Interviewer: The target is a MORN repeat protein from Leptospira, possibly just one domain of it: MAYENGDRFDGEFFEDIKHGSGIYHYSNGDVFEGEYQFGYKEGPGVYRYANGDQYIGSYSKGKRQGLGKYIYFDGLILDGYWENNHLQGNAKIVNAKGSLVLEGTWKDSRWIGIAPTSSSTNTVEIPNP

The starting binder is an antibody Fv: VH: EVQLQESGPSLVKPSQTLSLTCSVTGDSSNEPFWSWIRKFPGNKLEYMGYIKTSGSTLYHPSLKSRISITRDTSKNQYYLQLNSVTTEDTATYYCASTYLDVWGAGTTVTVSS VL: DIVLTQSPATLSVTPGDSVSLSCRASQSVSFVLHWYQQKSHESPRLLIKYATVLESGIPSRFSGSGSGTDFTLSINSVETEDFGMYFCQQSLTPLYTFGGGTKLEIK

Modelled complex:
């Protein structure tokens, strides 16, 4: 199905609503491949960004939810927990060679450092979570 | 533990194609991509692009019409081709690993009549 | 393109001095900023990765700080082998970019 905004969906429908497996092509070059229920991303999926990053994990009601991986274009892997599209709690980033790059605590997709948090005043947002 | 070595001509005439080889030895199995970088006279660095193990490439927009990066995985070699060179392409050319933590020794290419 | 602007262009010092080199990005690169040294007739050498992490084998007199758009490479008590070019580089986006460099030279 082709949309007026330049997006395209190739997948299953139930009563003209996205339902089941499908691939959604965004006009900006991003691609989502995964499961839909009643028009929303629901269950396992892979979101591939135009820049070469990707998210592999679960969705609930169209939002990233649960354990997942964010894989950067250069092979860095962030393993973490998403809640309503945002990375939350402890997570780590490991490079493609298996070396630890960063580990710490995130809130709303912003790195807030290693506990104790009362002394950390710098937050560094990691792109796309 | 990975080593890189560039090879190719040191002199190329204007309008010709510059062709260089990056030979990779050692443990290269976990590198997502290999990069080409050049340093101009005057010590300016330019990232030219990369090739992934899948064969996917990224090229600097200013070079996009002239550059090709290819590979031969059986030889663990990566190739840079730059078409229609001018004197402005005179530089030292390097290949490097994904995180730019390992560089080849570099090869200086002069474009001159 | 993310433009990295290094200052000063040249820094003349005496061995033993402590110095700071600046790199400023045209937009946030988070912590994904790296520092390199290049001496004459050598390949670039990674010094600092991800803004603050010292690469293995690099002397502890080198340190990095900053995040977002403003980054600093510091050298505590410059030694004679430290003279040369210093570059910052970002890898936040697939098109990597380098700063214009700072030349560290003997006074």

Where do they meet?

Designer: On a patch of strands and loops, where the target offers hydrophobic F73, L76, V101 and L102 alongside charged D74 and K97. The binder's residues are marked HC for heavy chain or LC for light chain, numbered sequentially along each. All structures and outcomes here are computed, and none is confirmed by experiment.

Interviewer: The first round combines HC K52->R, HC L58->F, LC F31->I and LC Y96->R. What happens?

Designer: Beforehand, HC K52 grazes target F73, LC Y96 rests on it, LC F31 lies against target L102, V124 and I126, and HC L58 has no stable contact. The variant is predicted to bind better and becomes the running best.

HC R52 hydrogen-bonds to the backbone of target F73, LC R96 forms a salt bridge with target D74, and LC I31 meets target W111. HC F58 stays uninvolved, while HC Y50 gains target F73 and LC V53 gains target L102. The arginines plausibly suit this acidic loop, though no mutation can be credited alone.

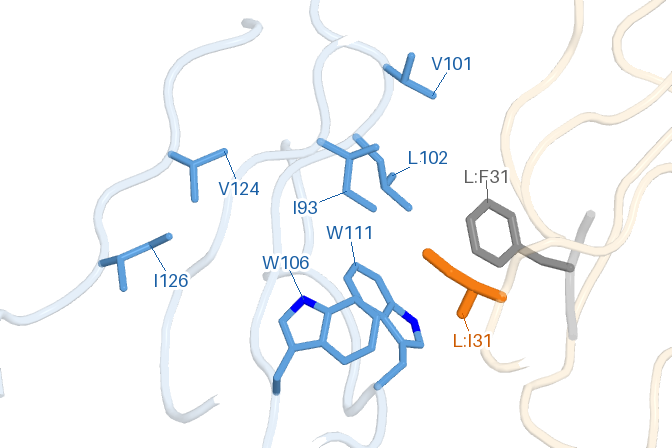
LC F31->I is shown with target L102, W111, V124 and I126, with the old side chain gray, the new one orange and the target's residues blue. Throughout, dashed lines are the polar contacts of just the one model drawn; the text follows the consensus of the predictions, so the two can differ.

Interviewer: What about HC E31->D, which shortens the salt-bridge partner of target K97?

Designer: It is predicted to be tolerated, without gain, so the glutamate stays. Aspartate keeps the bridge, although HC Y99 loses contact with target K97. The flexible lysine can probably reach either acid.

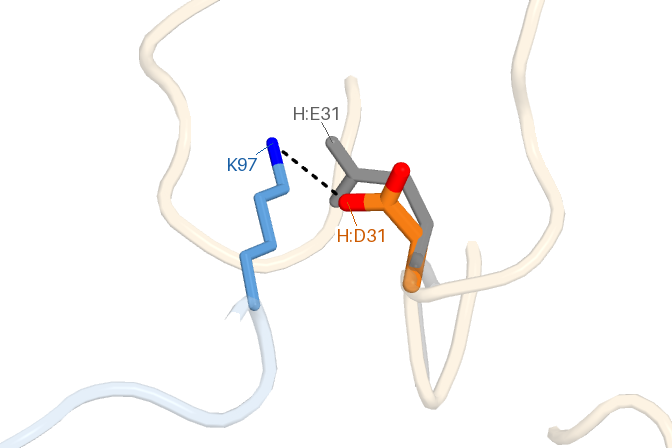
HC E31->D is shown beside target K97.

Interviewer: And HC Y99->R?

Designer: This tyrosine hydrogen-bonds to the backbone of target D74 and A96 and lies against D74, N95 and K97. Replacing it is predicted to weaken binding greatly. No reliable pose emerges, but I infer that a flexible, charged side chain cannot replace a ring that fits between two target loops and bonds to both.

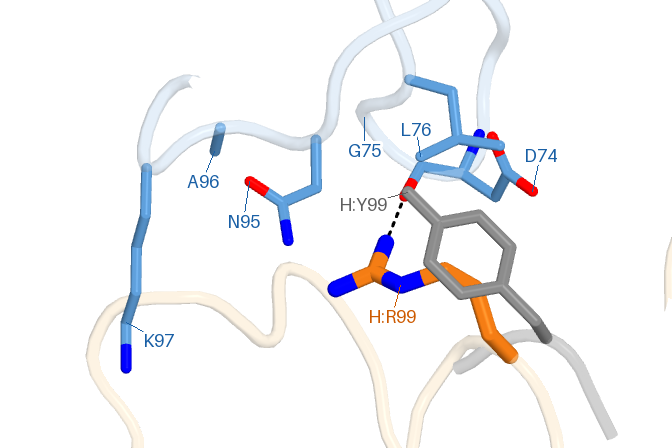
HC Y99->R is shown among target D74, N95, A96 and K97.

Interviewer: Suppose HC Y99->R comes with HC Y50->W and LC Y50->A?

Designer: HC Y50 touches target F73, LC Y50 covers target L76 and V101, and HC Y99 links the two loops. This variant is predicted to bind far worse, and its placement is uncertain. The arginine alone could explain that, so we learn little about the other two.

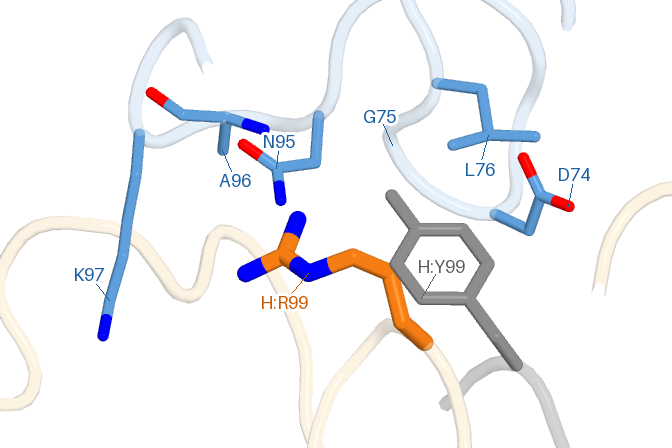
HC Y99->R appears with target D74, L76, N95 and A96.

Interviewer: How about HC E31->L with LC I31->L, LC S91->W and LC L92->Q?

Designer: HC E31 pairs with target K97 and LC I31 touches target W111. LC S91 and LC L92 brush target F73, the latter also Y72. By the model, the combination is far less likely to bind, and there is no dependable structure. Leucine cannot form the salt bridge and tryptophan may crowd the interface, but neither effect is isolated.

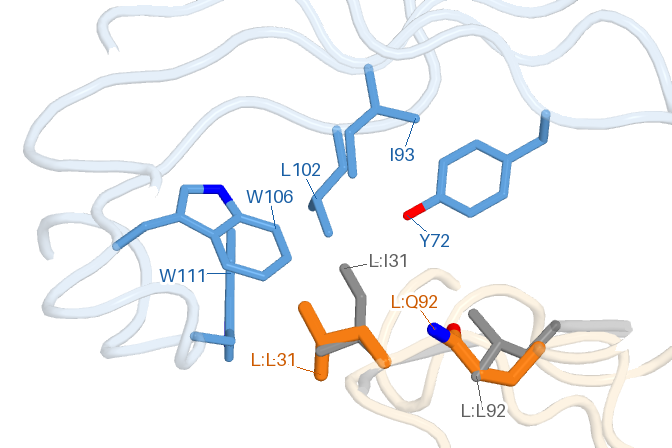
LC I31->L and LC L92->Q are laid onto the earlier pose near target Y72, I93, W106 and W111.

Interviewer: What comes of HC N30->G, HC L100->M and LC T52->V?

Designer: HC N30 leans on target K97, HC L100 has no lasting target contact, and LC T52 just reaches target L102. Together the mutations are predicted to strengthen binding, and all three carry forward.

LC V52 meets target I114, HC G30 only skims target A96 and K97, and HC M100 stays off the target. HC E31 now also presses against target K97, and HC P32 against target D74. Valine may suit the hydrophobic strands, while glycine may let its own loop settle.

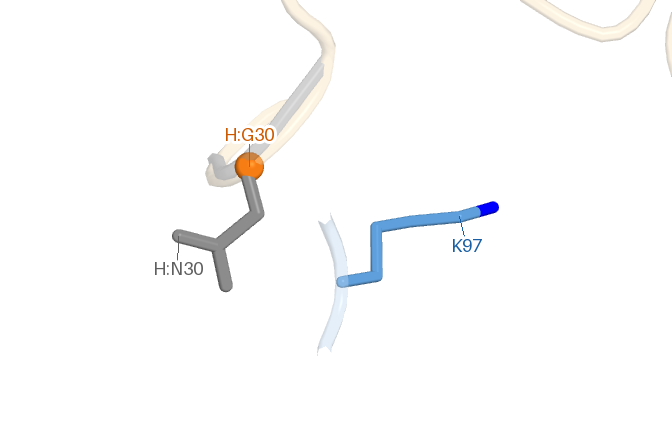
HC N30->G is shown near target K97, with the old binder laid onto the new pose.

Interviewer: LC V32 has no consistent contact with the target. What does LC V32->L do?

Designer: It is predicted to be advantageous and joins the running best. Leucine reaches target Y72, and LC V52 gains target L102. The extra length probably fills a gap beside the aromatic ring. The gain comes even though LC R96 loses its salt bridge to target D74 and HC P32 slips off that residue.

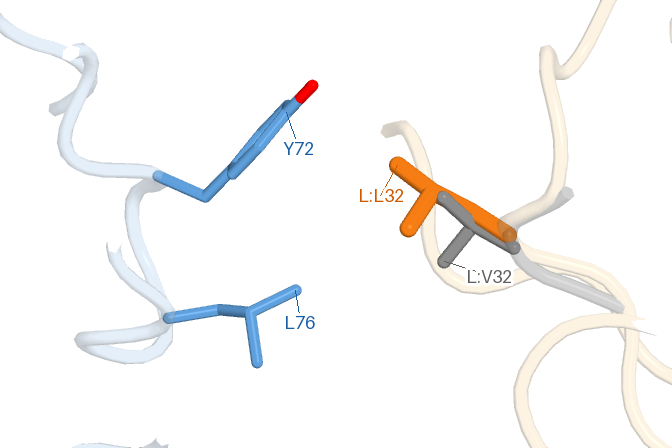
LC V32->L is shown with target Y72 and L76.

Interviewer: And HC Y99->L with LC T93->H and LC R96->Q?

Designer: HC Y99 holds its backbone hydrogen bonds, LC R96 rests on target F73, and LC T93 grazes that ring. The variant is predicted to bind more weakly. LC Q96 keeps target F73 and LC H93 brushes target N51 and F73, but HC L99 loses the hydrogen bonds and hardly reaches target D74 and N95. That loss seems the likeliest cause.

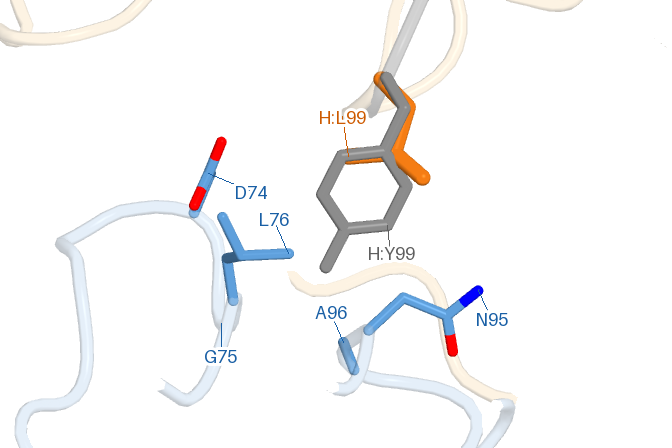
HC Y99->L is shown among target D74, N95 and A96.

Interviewer: Take HC S29->R with LC S30->E, LC Y50->W and LC L92->I.

Designer: LC Y50 sits on target L76 and V101. The others make glancing contacts: HC S29 with target K97, LC S30 with target W106, and LC L92 with target Y72 and F73. The set is predicted to be damaging.

LC E30 gains a hydrogen bond to target Y72 and the other three keep their partners, but LC I31 loses its contact with target W106. A new polar bond may not repay lost hydrophobic packing, though the contacts do not settle it.

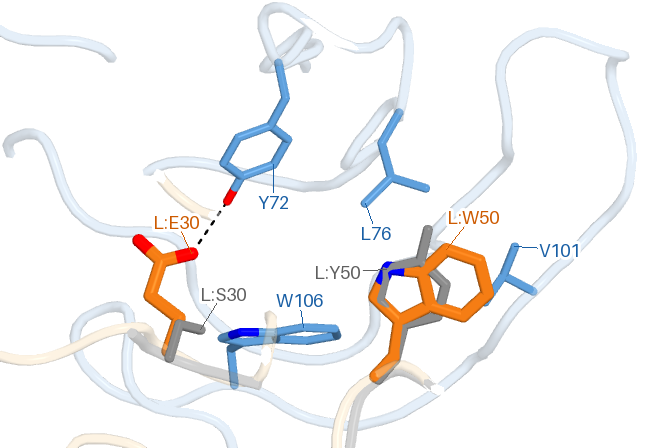
LC Y50->W and LC S30->E are shown with target Y72, L76, V101 and W106.

Interviewer: HC F33 lies against target F73 and D74. What of HC F33->L?

Designer: Predicted binding is about the same, so the running best stands. Leucine keeps both contacts, and HC Y99 picks up target L76. An aromatic ring seems unnecessary at HC position 33.

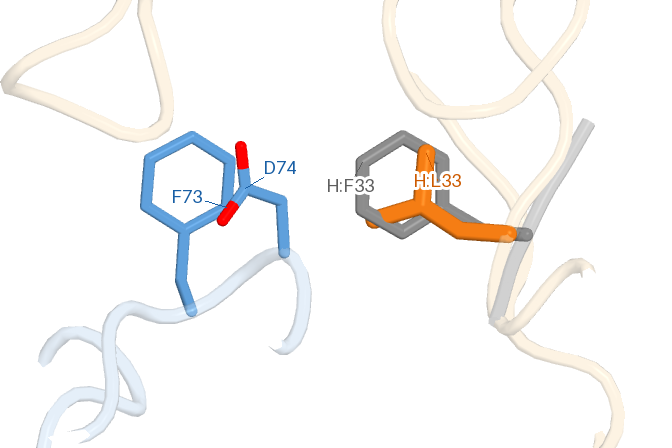
HC F33->L is shown beside target F73 and D74.

Interviewer: And LC P94->L, where the proline touches target F73?

Designer: It is predicted to be tolerated, but is not carried forward. Leucine keeps target F73 and adds target N51, perhaps too polar a partner to reward a larger hydrophobic group.

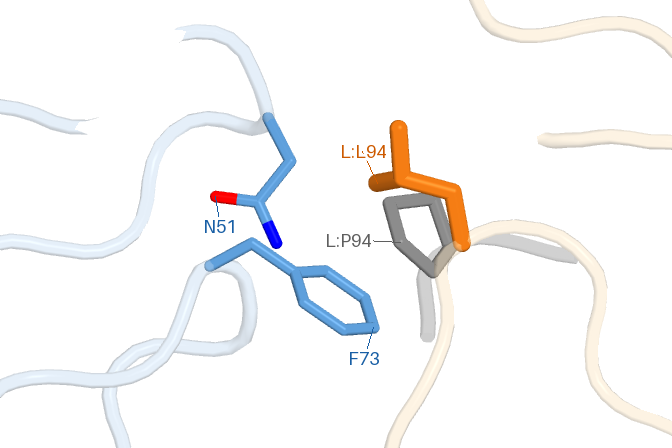
LC P94->L is shown with target N51 and F73.

Interviewer: What happens with HC Y99->A, LC I31->R and LC L92->F?

Designer: HC Y99 spans the target loops, LC I31 nestles among target I93, W106 and W111, and LC L92 skims target Y72 and F73. This round is predicted to weaken binding sharply and yields no trustworthy pose. Alanine presumably leaves a cavity, while arginine brings charge to a hydrophobic cluster.

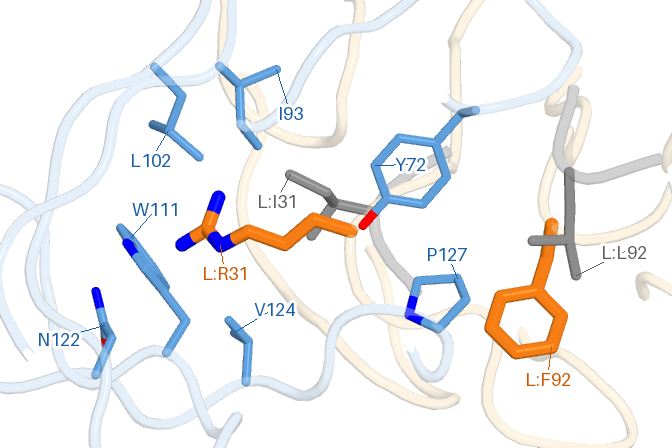
LC I31->R and LC L92->F are shown with target Y72, I93, L102 and W111.

Interviewer: Consider HC S29->T, HC G30->Y, HC Y99->W and LC L32->I.

Designer: HC S29 and HC G30 lightly touch target K97, the glycine also A96. HC Y99 bonds to both loops, and LC L32 meets target Y72. The variant is predicted to bind worse.

HC T29 has no stable contact, HC Y30 leans on target K97, and LC I32 keeps target Y72. HC W99 retains the backbone bond to target D74 but loses the one to A96. HC E31 and HC P32 also lose packing, so the larger rings may disturb the fit around target A96 and K97.

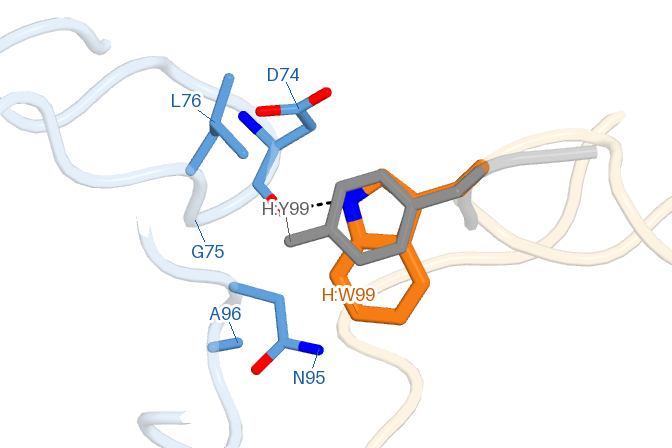
HC Y99->W is shown among target D74, N95 and A96.

Interviewer: HC Y50 rests on target F73. How does HC Y50->N fare?

Designer: It is predicted to leave binding about unchanged, and the tyrosine stays. Asparagine gives up the contact, while LC R96 trades target F73 for a salt bridge with target D74, which may compensate.

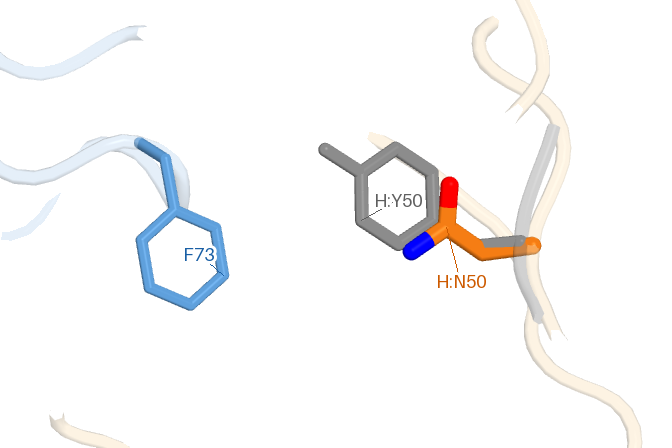
HC Y50->N is shown near target F73.

Interviewer: What about HC F33->V, HC Y99->F and HC D101->G?

Designer: HC F33 covers target F73 and D74, HC Y99 makes its backbone bonds, and HC D101 grazes target K97. The variant is predicted to bind far more weakly.

HC F99 still sits between the loops but, lacking the hydroxyl, bonds to neither. HC V33 scarcely reaches its partners, HC G101 loses contact, and HC E31 loses its salt bridge to target K97. These losses probably add up, even though LC R96 regains its bridge to target D74.

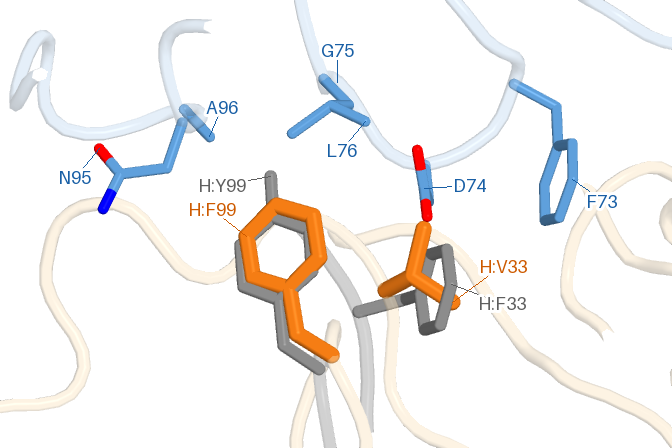
HC Y99->F and HC F33->V are shown with target F73, D74, N95 and A96.

Interviewer: Which design is best overall?

Designer: The one carrying the mutations of rounds one, six and seven. It has a confidently modelled interface and is predicted to bind far more tightly than the start: VH: EVQLQESGPSLVKPSQTLSLTCSVTGDSSGEPFWSWIRKFPGNKLEYMGYIRTSGSTFYHPSLKSRISITRDTSKNQYYLQLNSVTTEDTATYYCASTYMDVWGAGTTVTVSS VL: DIVLTQSPATLSVTPGDSVSLSCRASQSVSILLHWYQQKSHESPRLLIKYAVVLESGIPSRFSGSGSGTDFTLSINSVETEDFGMYFCQQSLTPLRTFGGGTKLEIK

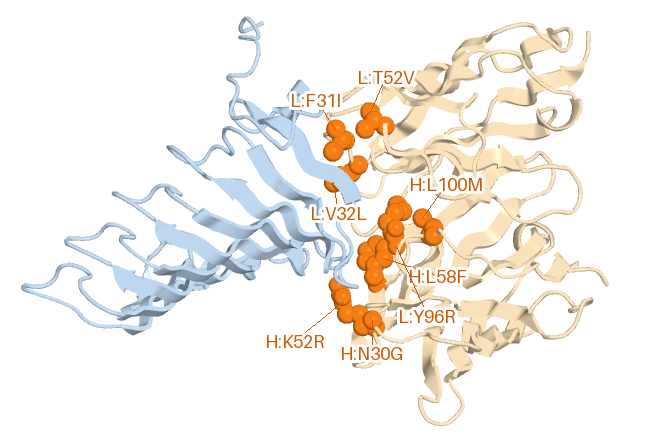
The final complex is shown with the target pale blue, the binder pale orange and the side chains that differ from the start as orange spheres.

Interviewer: What does this target want from a binder?

Designer: On the loops, the predictions favor tyrosine at HC 99, bonding to the backbone of target D74 and A96, and an acid at HC 31 facing target K97. Around target F73, HC R52 supplies a backbone hydrogen bond, while HC 33, HC 50 and LC 94 each tolerate a substitution.

On the strands, they favor hydrophobic side chains: LC L32 against target Y72, LC I31 among target I93, W106 and W111, LC Y50 over target L76 and V101, and LC V52 and LC V53 on target L102. Only the benefit of LC L32 is isolated.

They argue against replacing HC Y99, since every variant lacking it is predicted to bind worse, though only arginine is tried alone. More tentatively, they discourage removing the acid at HC 31 or putting charge at LC 31.